# Nanobody changes against an Actinomycetes FMN-binding domain-containing protein

Target sequence: MTGDAVSTRYGDVQVQITVAGGKVTAATVTEVPWSDHKDQEINSRAVPILNDEAVSAQSSSIDMVSGATFTSEGYIQSLQSALDQAGL

Starting nanobody, numbered sequentially along the chain: QVQLVESGGGLVQAGGSLRLSCAASGNNYRILAMGWYRQTPGSQRELVATIAAENGRFAGNTNYVDSVKGRFTISGDNAKNTVYLQMSSLKPEDTAVYYCNLFLKDLPRGRYEDYWGQGTQVTVSS

The predicted pose of the binder on its target:
């Protein structure tokens, strides 16, 4: 399931989840700000953390990543959209 | 103890190809991502390519800096905990020290940590 693309000040964030047996087994991004060196530096660390948290929490109630507030916010919104589509 | 073993650098002519490899070892951690960064004298280390892991296994989700898209490919071998950077159509501006990065979750402490390889020189002559 792929959530809505969520616009942030720095670009779109879009999350895709894999669901098996009513559980989220994986989370990944299909879109995240990546246009410049700063985006790449921030999001190359933040996205793996958010993905890990999403699977651990089985919900969109996850911690923000320090230094990546806008990405974290966009991630959470898109993740909730993906969960809604999956009926979770 | 986490260890990273890099290999594959060297001297190559413009238009040529190289394949870098980086093997991660140790236990008590979950790989979140691995990647390659490069640094030239007088500049900061810059991202080249990353590959994400799902449940500690490489899942094929990759990202690249624009300057290498279409020329470099990052891939992973889950059996060996090894990532590769296939570099093709090399240009003199690709000359740099290339560093492997391992981004992991330390399982005993629950912390997110970076580990870095020693660096391997890639030199592209015109």
């Amino acid at each position: 399931m792929t959530g809505d693309a969520v616009s942030t000040r720095y670009g779109d964030v879009q999350v895709q989840i894999t669901v098996a047996g009513g559980k989220v087994t994986a989370a990944t991004v299909t879109e995240v700000p990546w246009s410049d060196h700063k985006d790449q530096e921030i999001n190359s660390r933040a996205v793996p953390i958010l993905n890990d948290e999403a699977v651990s929490a089985q919900s969109s109630s996850i911690d923000m990543v320090s230094g990546a507030t806008f990405t974290s916010e966009g991630y959470i919104q898109s993740l909730q959209s993906a969960l809604d589509q999956a009926g979770l | 103890q986490v260890q990273l073993v890099e290999s594959g650098g060297g001297l190559v002519q413009a238009g040529g190809s190289l394949r870098l490899s980086c093997a991660a070892s140790g236990n008590n951690y979950r790989i979140l991502a691995m990647g390659w960064y490069r640094q030239t004298p007088g500049s900061q280390r810059e991202l080249v390519a990353t590959i994400a892991a799902e449940n500690g296994r490489f899942a094929g989700n990759t990202n690249y800096v624009d300057s290498v898209k279409g020329r470099f490919t990052i891939s992973g071998d889950n059996a060996k905990n090894t990532v590769y950077l296939q570099m093709s159509s090399l240009k003199p501006e690709d000359t740099a020290v290339y560093y492997c990065n391992l981004f992991l979750k330390d399982l005993p402490r629950g912390r997110y940590e970076d580990y870095w390889g020693q660096g391997t020189q890639v030199t592209v002559s015109s």

All structures and outcomes here are computed, not measured, with each verdict resting on a predicted interface score.

## Glu54Ile + Asn55Arg + Phe103Leu

What follows from changing two CDR2 residues and one in CDR3?

Prediction: The mutant is superior by the score and becomes the working design. Leu103 keeps phenylalanine's contacts with target Arg45, Pro48 and Ile49, while binder Leu32 and Ala33 gain packing there, perhaps because leucine is smaller. Ile54 still meets target Ala26, and Arg55 only grazes Thr25.

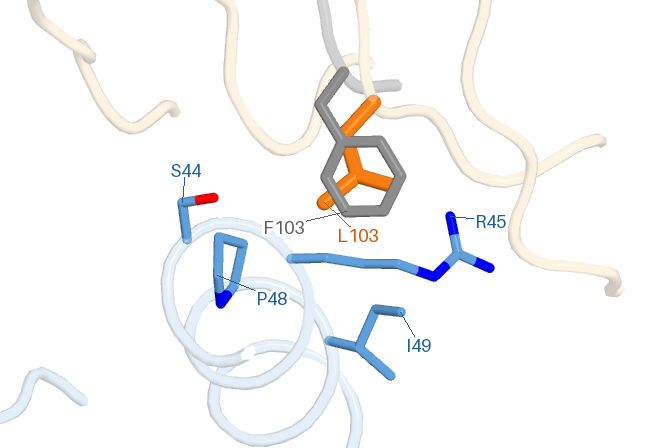
Phe103Leu beside target Arg45, Pro48 and Ile49, with the old side chain gray, the new orange and the target blue. Here and below, any dashes link polar atoms that lie close in one sampled model; some don't hold up in repeat predictions, and the text doesn't count them.

## Arg30Tyr + Tyr112Arg

What if CDR1 and CDR3 trade arginine and tyrosine?

Prediction: By the score, the trade is inferior. Position 30's salt bridge to target Asp52 becomes a hydrogen bond. Arg112 forms salt bridges with target Asp52 and Glu53, but binder Leu32 leaves Pro48 and Ile49, so the new charge pairs may not repay the lost packing.

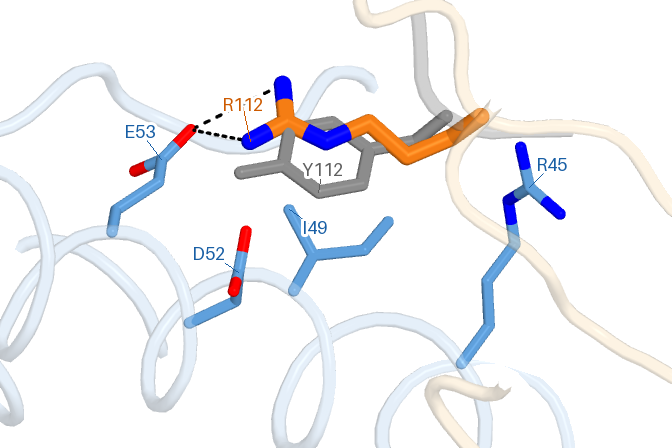
Tyr112Arg near target Ile49, Asp52 and Glu53.

## Leu32Met + Tyr112Met

How does methionine fare in CDR1 and CDR3?

Prediction: This mutant is far inferior, with no reliable pose. Both original residues packed against target Ile49 and Asp52. Flexible methionines may fit less snugly, and cannot reproduce tyrosine's hydrogen bond to Asp52.

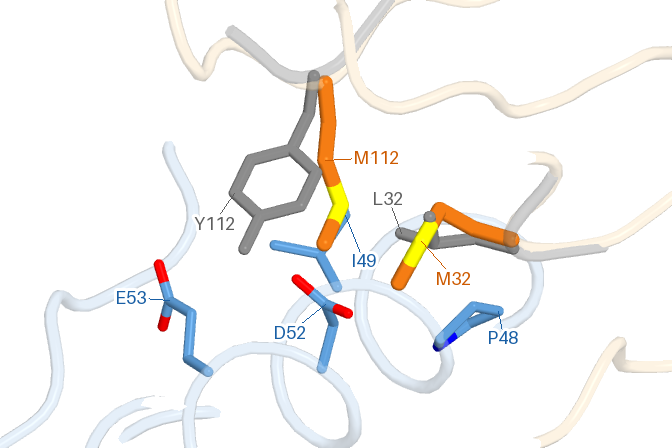
Leu32Met + Tyr112Met overlaid on the earlier pose, near target Pro48, Ile49 and Asp52.

## Leu103Tyr + Lys105Arg

What do two larger CDR3 side chains do?

Prediction: The score rates them far inferior, and the model cannot place the binder confidently. Arg105 retains the charge that paired lysine with target Asp52, so suspicion falls more on tyrosine's hydroxyl near nonpolar Pro48 and Ile49.

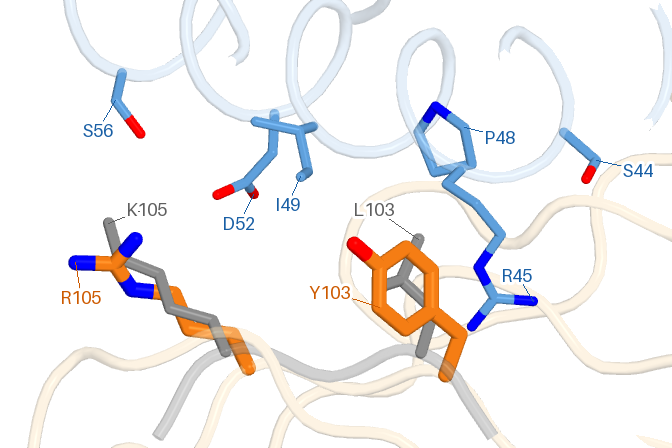
Leu103Tyr + Lys105Arg near target Pro48, Ile49 and Asp52.

## Leu103Asp + Asp114Gln

What if CDR3's aspartate moves from 114 to 103?

Prediction: The result is far inferior, and its pose uncertain. Glutamine cannot maintain Asp114's salt bridge to target Arg45, and Asp103 brings a charge where leucine covered Pro48 and Ile49, probably a costly place to bury one.

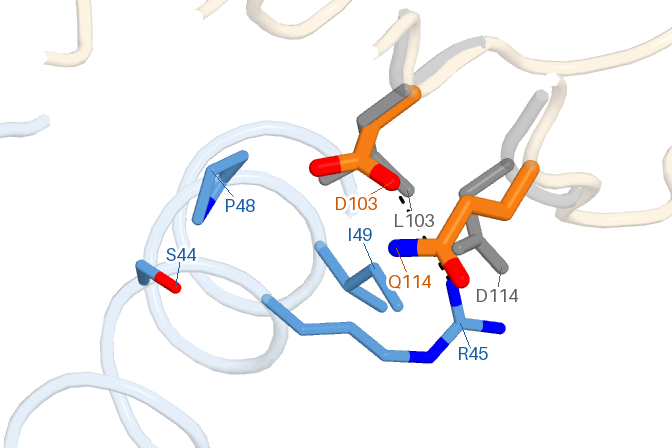
Leu103Asp + Asp114Gln near target Arg45, Pro48 and Ile49.

## Arg30Phe + Leu103Asp

How does that aspartate fare alongside a CDR1 phenylalanine?

Prediction: Again the mutant is far inferior by the score, without a dependable pose. Phe30 cannot replace arginine's salt bridge to target Asp52. Both Asp103 mutants fare badly, though neither isolates that change.

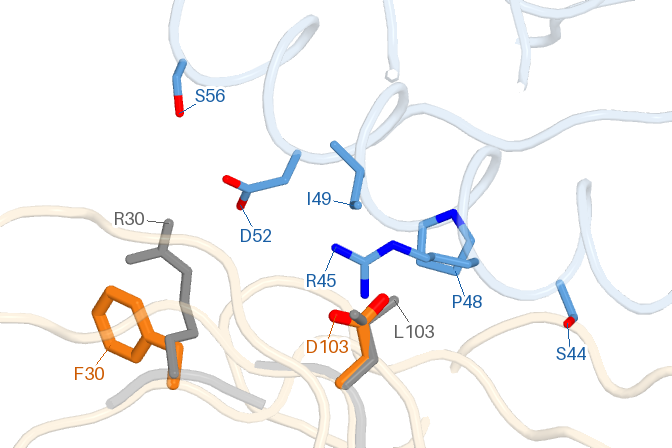
Arg30Phe + Leu103Asp overlaid on the earlier pose, near target Pro48, Ile49 and Asp52.

## Leu103Ile + Tyr112Met

What comes of two nonpolar replacements in CDR3?

Prediction: The pair is inferior. Ile103 keeps target Arg45 but loses Pro48 and Ile49, suggesting that shape matters as well as hydrophobicity. Met112 holds only Ile49, giving up tyrosine's contacts with Asp52 and Glu53.

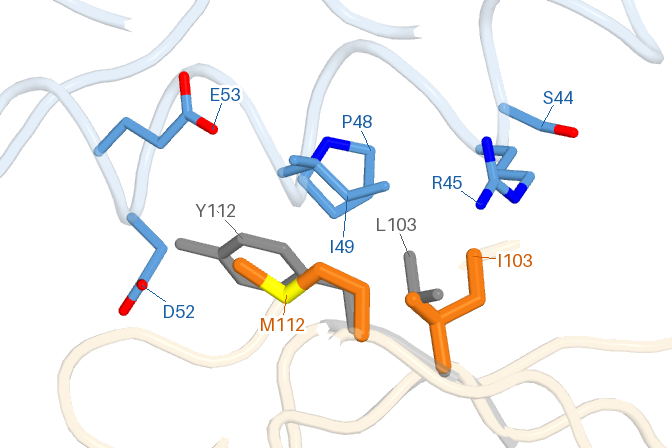
Leu103Ile + Tyr112Met near target Arg45, Ile49 and Asp52.

## Leu32Val + Thr50Tyr + Arg55Asn

What happens when a smaller CDR1 residue joins two CDR2 changes?

Prediction: Superior by the score, this becomes the working design. Tyr50 rests against target Ser44 and Pro48, where threonine only brushed Ser44. Val32 keeps Pro48 and Asp52 but releases Ile49, and Asn55 makes only glancing contact. Binder Lys105 loses its salt bridge to Asp52, which therefore seems dispensable.

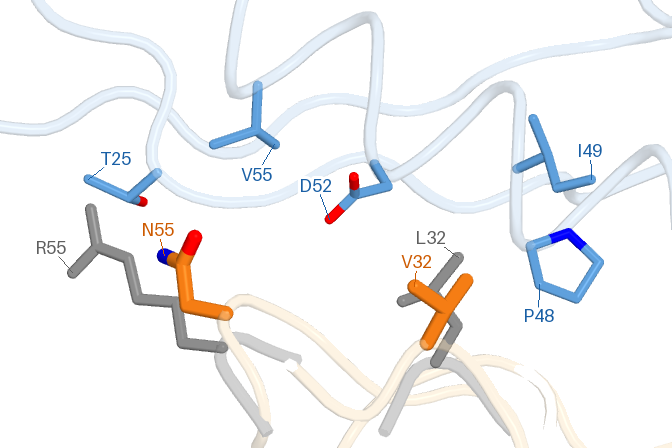
Leu32Val + Arg55Asn near target Thr25, Pro48, Asp52 and Val55.

## Ala52Glu + Asn55Arg

How do two added charges in CDR2 fare?

Prediction: They are superior together, and both enter the working design. Binder Glu52 preserves alanine's packing on target Pro48 and adds a hydrogen bond to Asn51. Arg55 now lies against target Val55. Longer reach plausibly helps both.

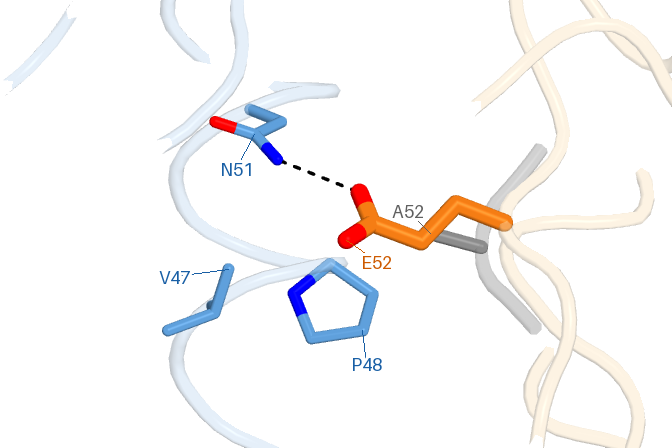
Ala52Glu beside target Val47, Pro48 and Asn51.

## Leu103Tyr + Tyr112Arg

What if CDR3 gains a tyrosine at 103 and loses one at 112?

Prediction: By the score, this is far inferior. Tyr103 loses target Pro48. Arg112 pairs with Glu53 but abandons Asp52, as does binder Val32. New CDR2 contacts apparently cannot make up for a weakened hold on this helix.

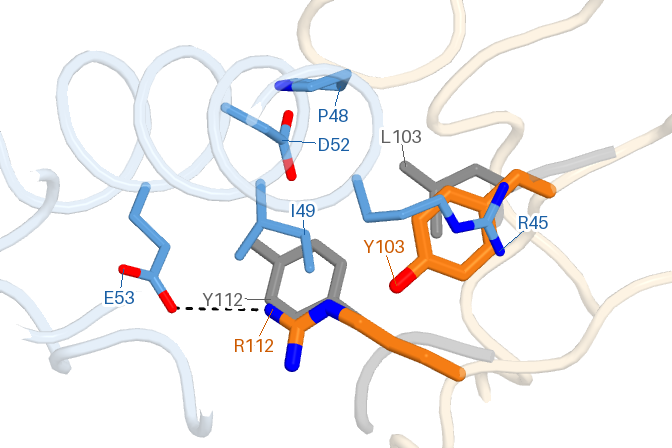
Leu103Tyr + Tyr112Arg near target Pro48, Asp52 and Glu53.

## Tyr50Thr + Glu52Gln + Arg55Asn

What do three neutral, polar replacements in CDR2 do?

Prediction: The mutant comes out inferior. Thr50 gives up the ring's packing on target Trp34, Ser44 and Pro48, and Asn55 only skims Val55. Gln52 retains glutamate's contacts, including the hydrogen bond to target Asn51. No change can be singled out.

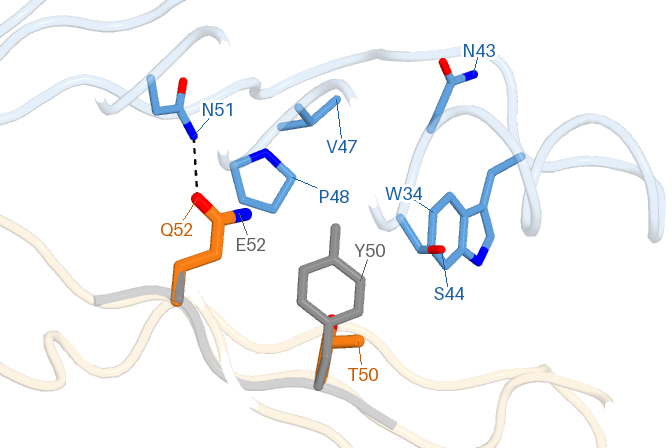
Tyr50Thr + Glu52Gln near target Trp34, Ser44, Pro48 and Asn51.

## Arg30Glu + Tyr112Phe + Asp114Leu

What follows a charge reversal in CDR1 with two less polar CDR3 residues?

Prediction: The combination is far inferior, and no trustworthy pose emerges. It removes the groups that formed salt bridges to target Asp52 and Arg45, along with the hydroxyl of Tyr112. Glu30 may also repel Asp52.

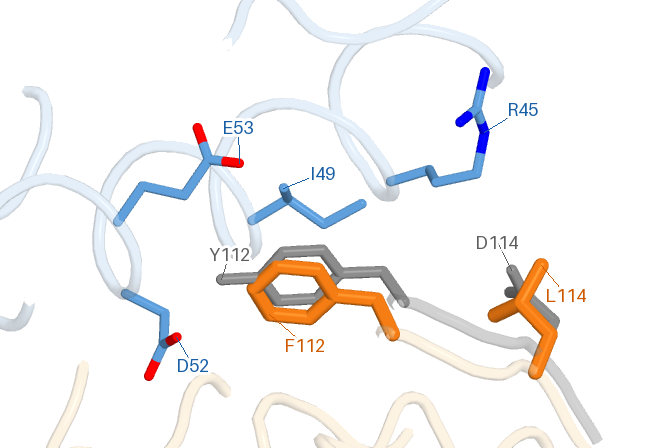
Tyr112Phe + Asp114Leu near target Arg45, Ile49 and Asp52.

## Arg55Ser + Tyr112His + Asp114Gln

What if CDR2 and CDR3 each lose a charge, and histidine takes position 112?

Prediction: The score is about level, so the working design stays. His112 keeps the hydrogen bond to target Asp52 and packing on Ile49 and Glu53. Ser55 makes no lasting contact, and Gln114 merely leans on target Arg45, suggesting that neither lost charge is essential.

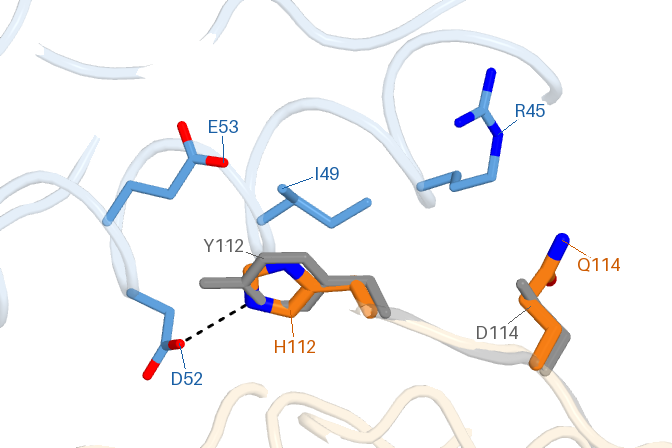
Tyr112His + Asp114Gln near target Arg45, Ile49, Asp52 and Glu53.

## Arg30Ile + Arg55Pro

What happens without these CDR1 and CDR2 arginines?

Prediction: The mutant is far inferior by the score. Neither replacement holds a steady contact, and binder Ile54 leaves target Ala26, although Lys105 regains Asp52. Since Ser55 was tolerated, the likelier causes are losing Arg30's salt bridge to Asp52 or proline constraining CDR2.

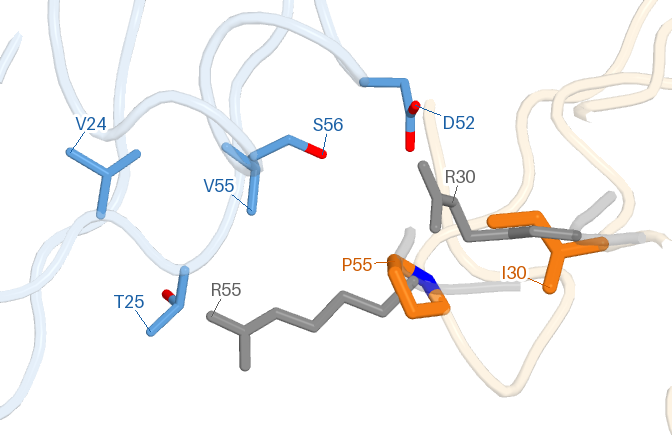
Arg30Ile + Arg55Pro near target Thr25, Asp52 and Val55.

## Tyr50Met + Leu103Phe + Tyr112Trp

How does methionine in CDR2 combine with bulkier CDR3 residues?

Prediction: The two designs are roughly tied, and nothing is carried forward. Phe103 matches leucine's contacts. Trp112 covers target Ile49 and Asp52 without the hydrogen bond, and Met50 keeps only Ser44. New hydrogen bonds from binder Arg55 and Asn61 to the target backbone may offset these losses.

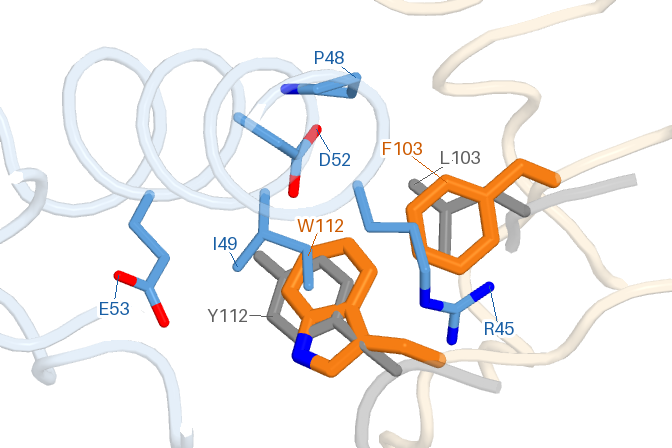
Leu103Phe + Tyr112Trp near target Arg45, Pro48, Ile49 and Asp52.

## Val32Ser + Tyr50Asn + Leu103Arg

What does one more polar residue in each CDR do?

Prediction: The score places this far inferior, with the binder's position unresolved. All three original residues packed on target Pro48, so their replacements probably strip its nonpolar cover. Arg103 may also repel target Arg45.

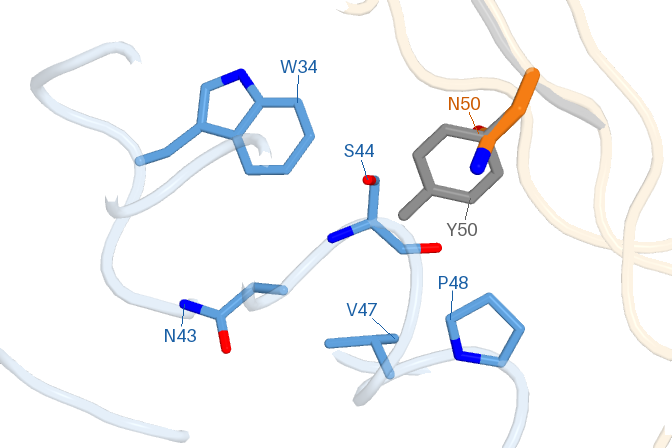
Tyr50Asn overlaid on the earlier pose, near target Trp34, Ser44 and Pro48.

## Tyr50Thr + Glu113Asp

What comes of shortening one side chain each in CDR2 and CDR3?

Prediction: This mutant is superior by the score and becomes the working design. Thr50 only brushes target Ser44, and neither residue at 113 makes steady contact, so direct contacts do not explain the gain. Binder Arg55 and Asn61 add hydrogen bonds to the backbones of target Thr25 and Val29, perhaps because removing the ring lets CDR2 settle. The earlier Thr50 mutant may thus have suffered from its other changes.

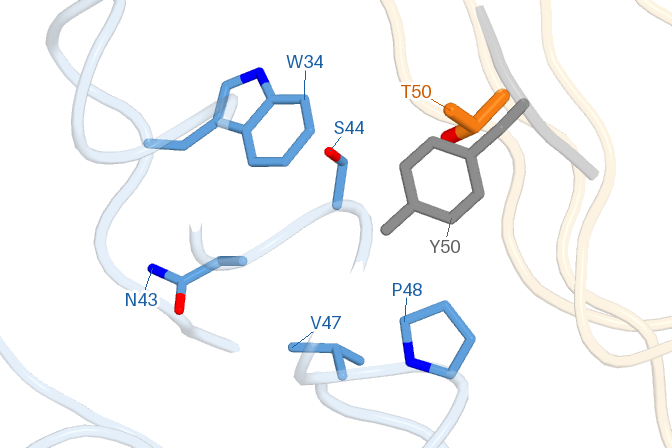
Tyr50Thr near target Trp34, Ser44 and Pro48.

## What the target wants

The best design carries Leu32Val + Ala52Glu + Glu54Ile + Asn55Arg + Phe103Leu + Glu113Asp. It is far superior to the start by the score, with a confidently predicted interface.

Final sequence: QVQLVESGGGLVQAGGSLRLSCAASGNNYRIVAMGWYRQTPGSQRELVATIEAIRGRFAGNTNYVDSVKGRFTISGDNAKNTVYLQMSSLKPEDTAVYYCNLLLKDLPRGRYDDYWGQGTQVTVSS

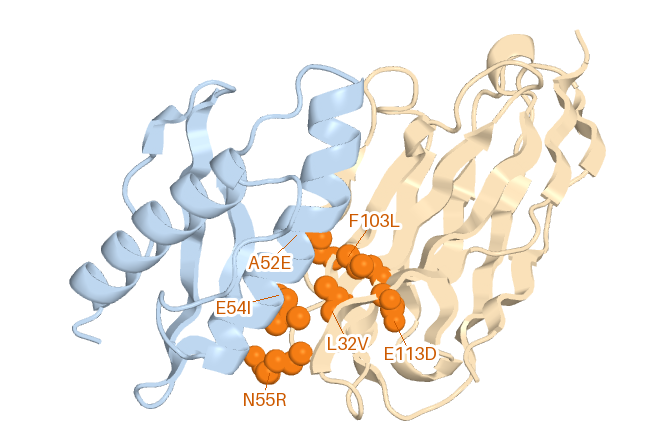
The final complex, target pale blue and binder pale orange, with side chains that differ from the start as orange spheres.

The predictions favor nonpolar cover for the target helix at Pro48 and Ile49: leucine or phenylalanine at binder position 103, supported by valine or leucine at 32. For target Asp52, they favor binder Arg30 and a ring with a hydrogen-bond donor at 112, where histidine and tryptophan appear able to stand in for tyrosine.

In CDR2, they favor Glu52 reaching target Asn51, Ile54 against Ala26, and Arg55 beside Thr25 and Val55, while position 50 needs no large side chain. Framework Leu47, Asn63 and Tyr64, never varied, hold target Trp34.

They weigh against replacing binder Arg30, putting a charge, tyrosine or isoleucine at 103, and using arginine or methionine at 112, although each was tried only alongside other changes.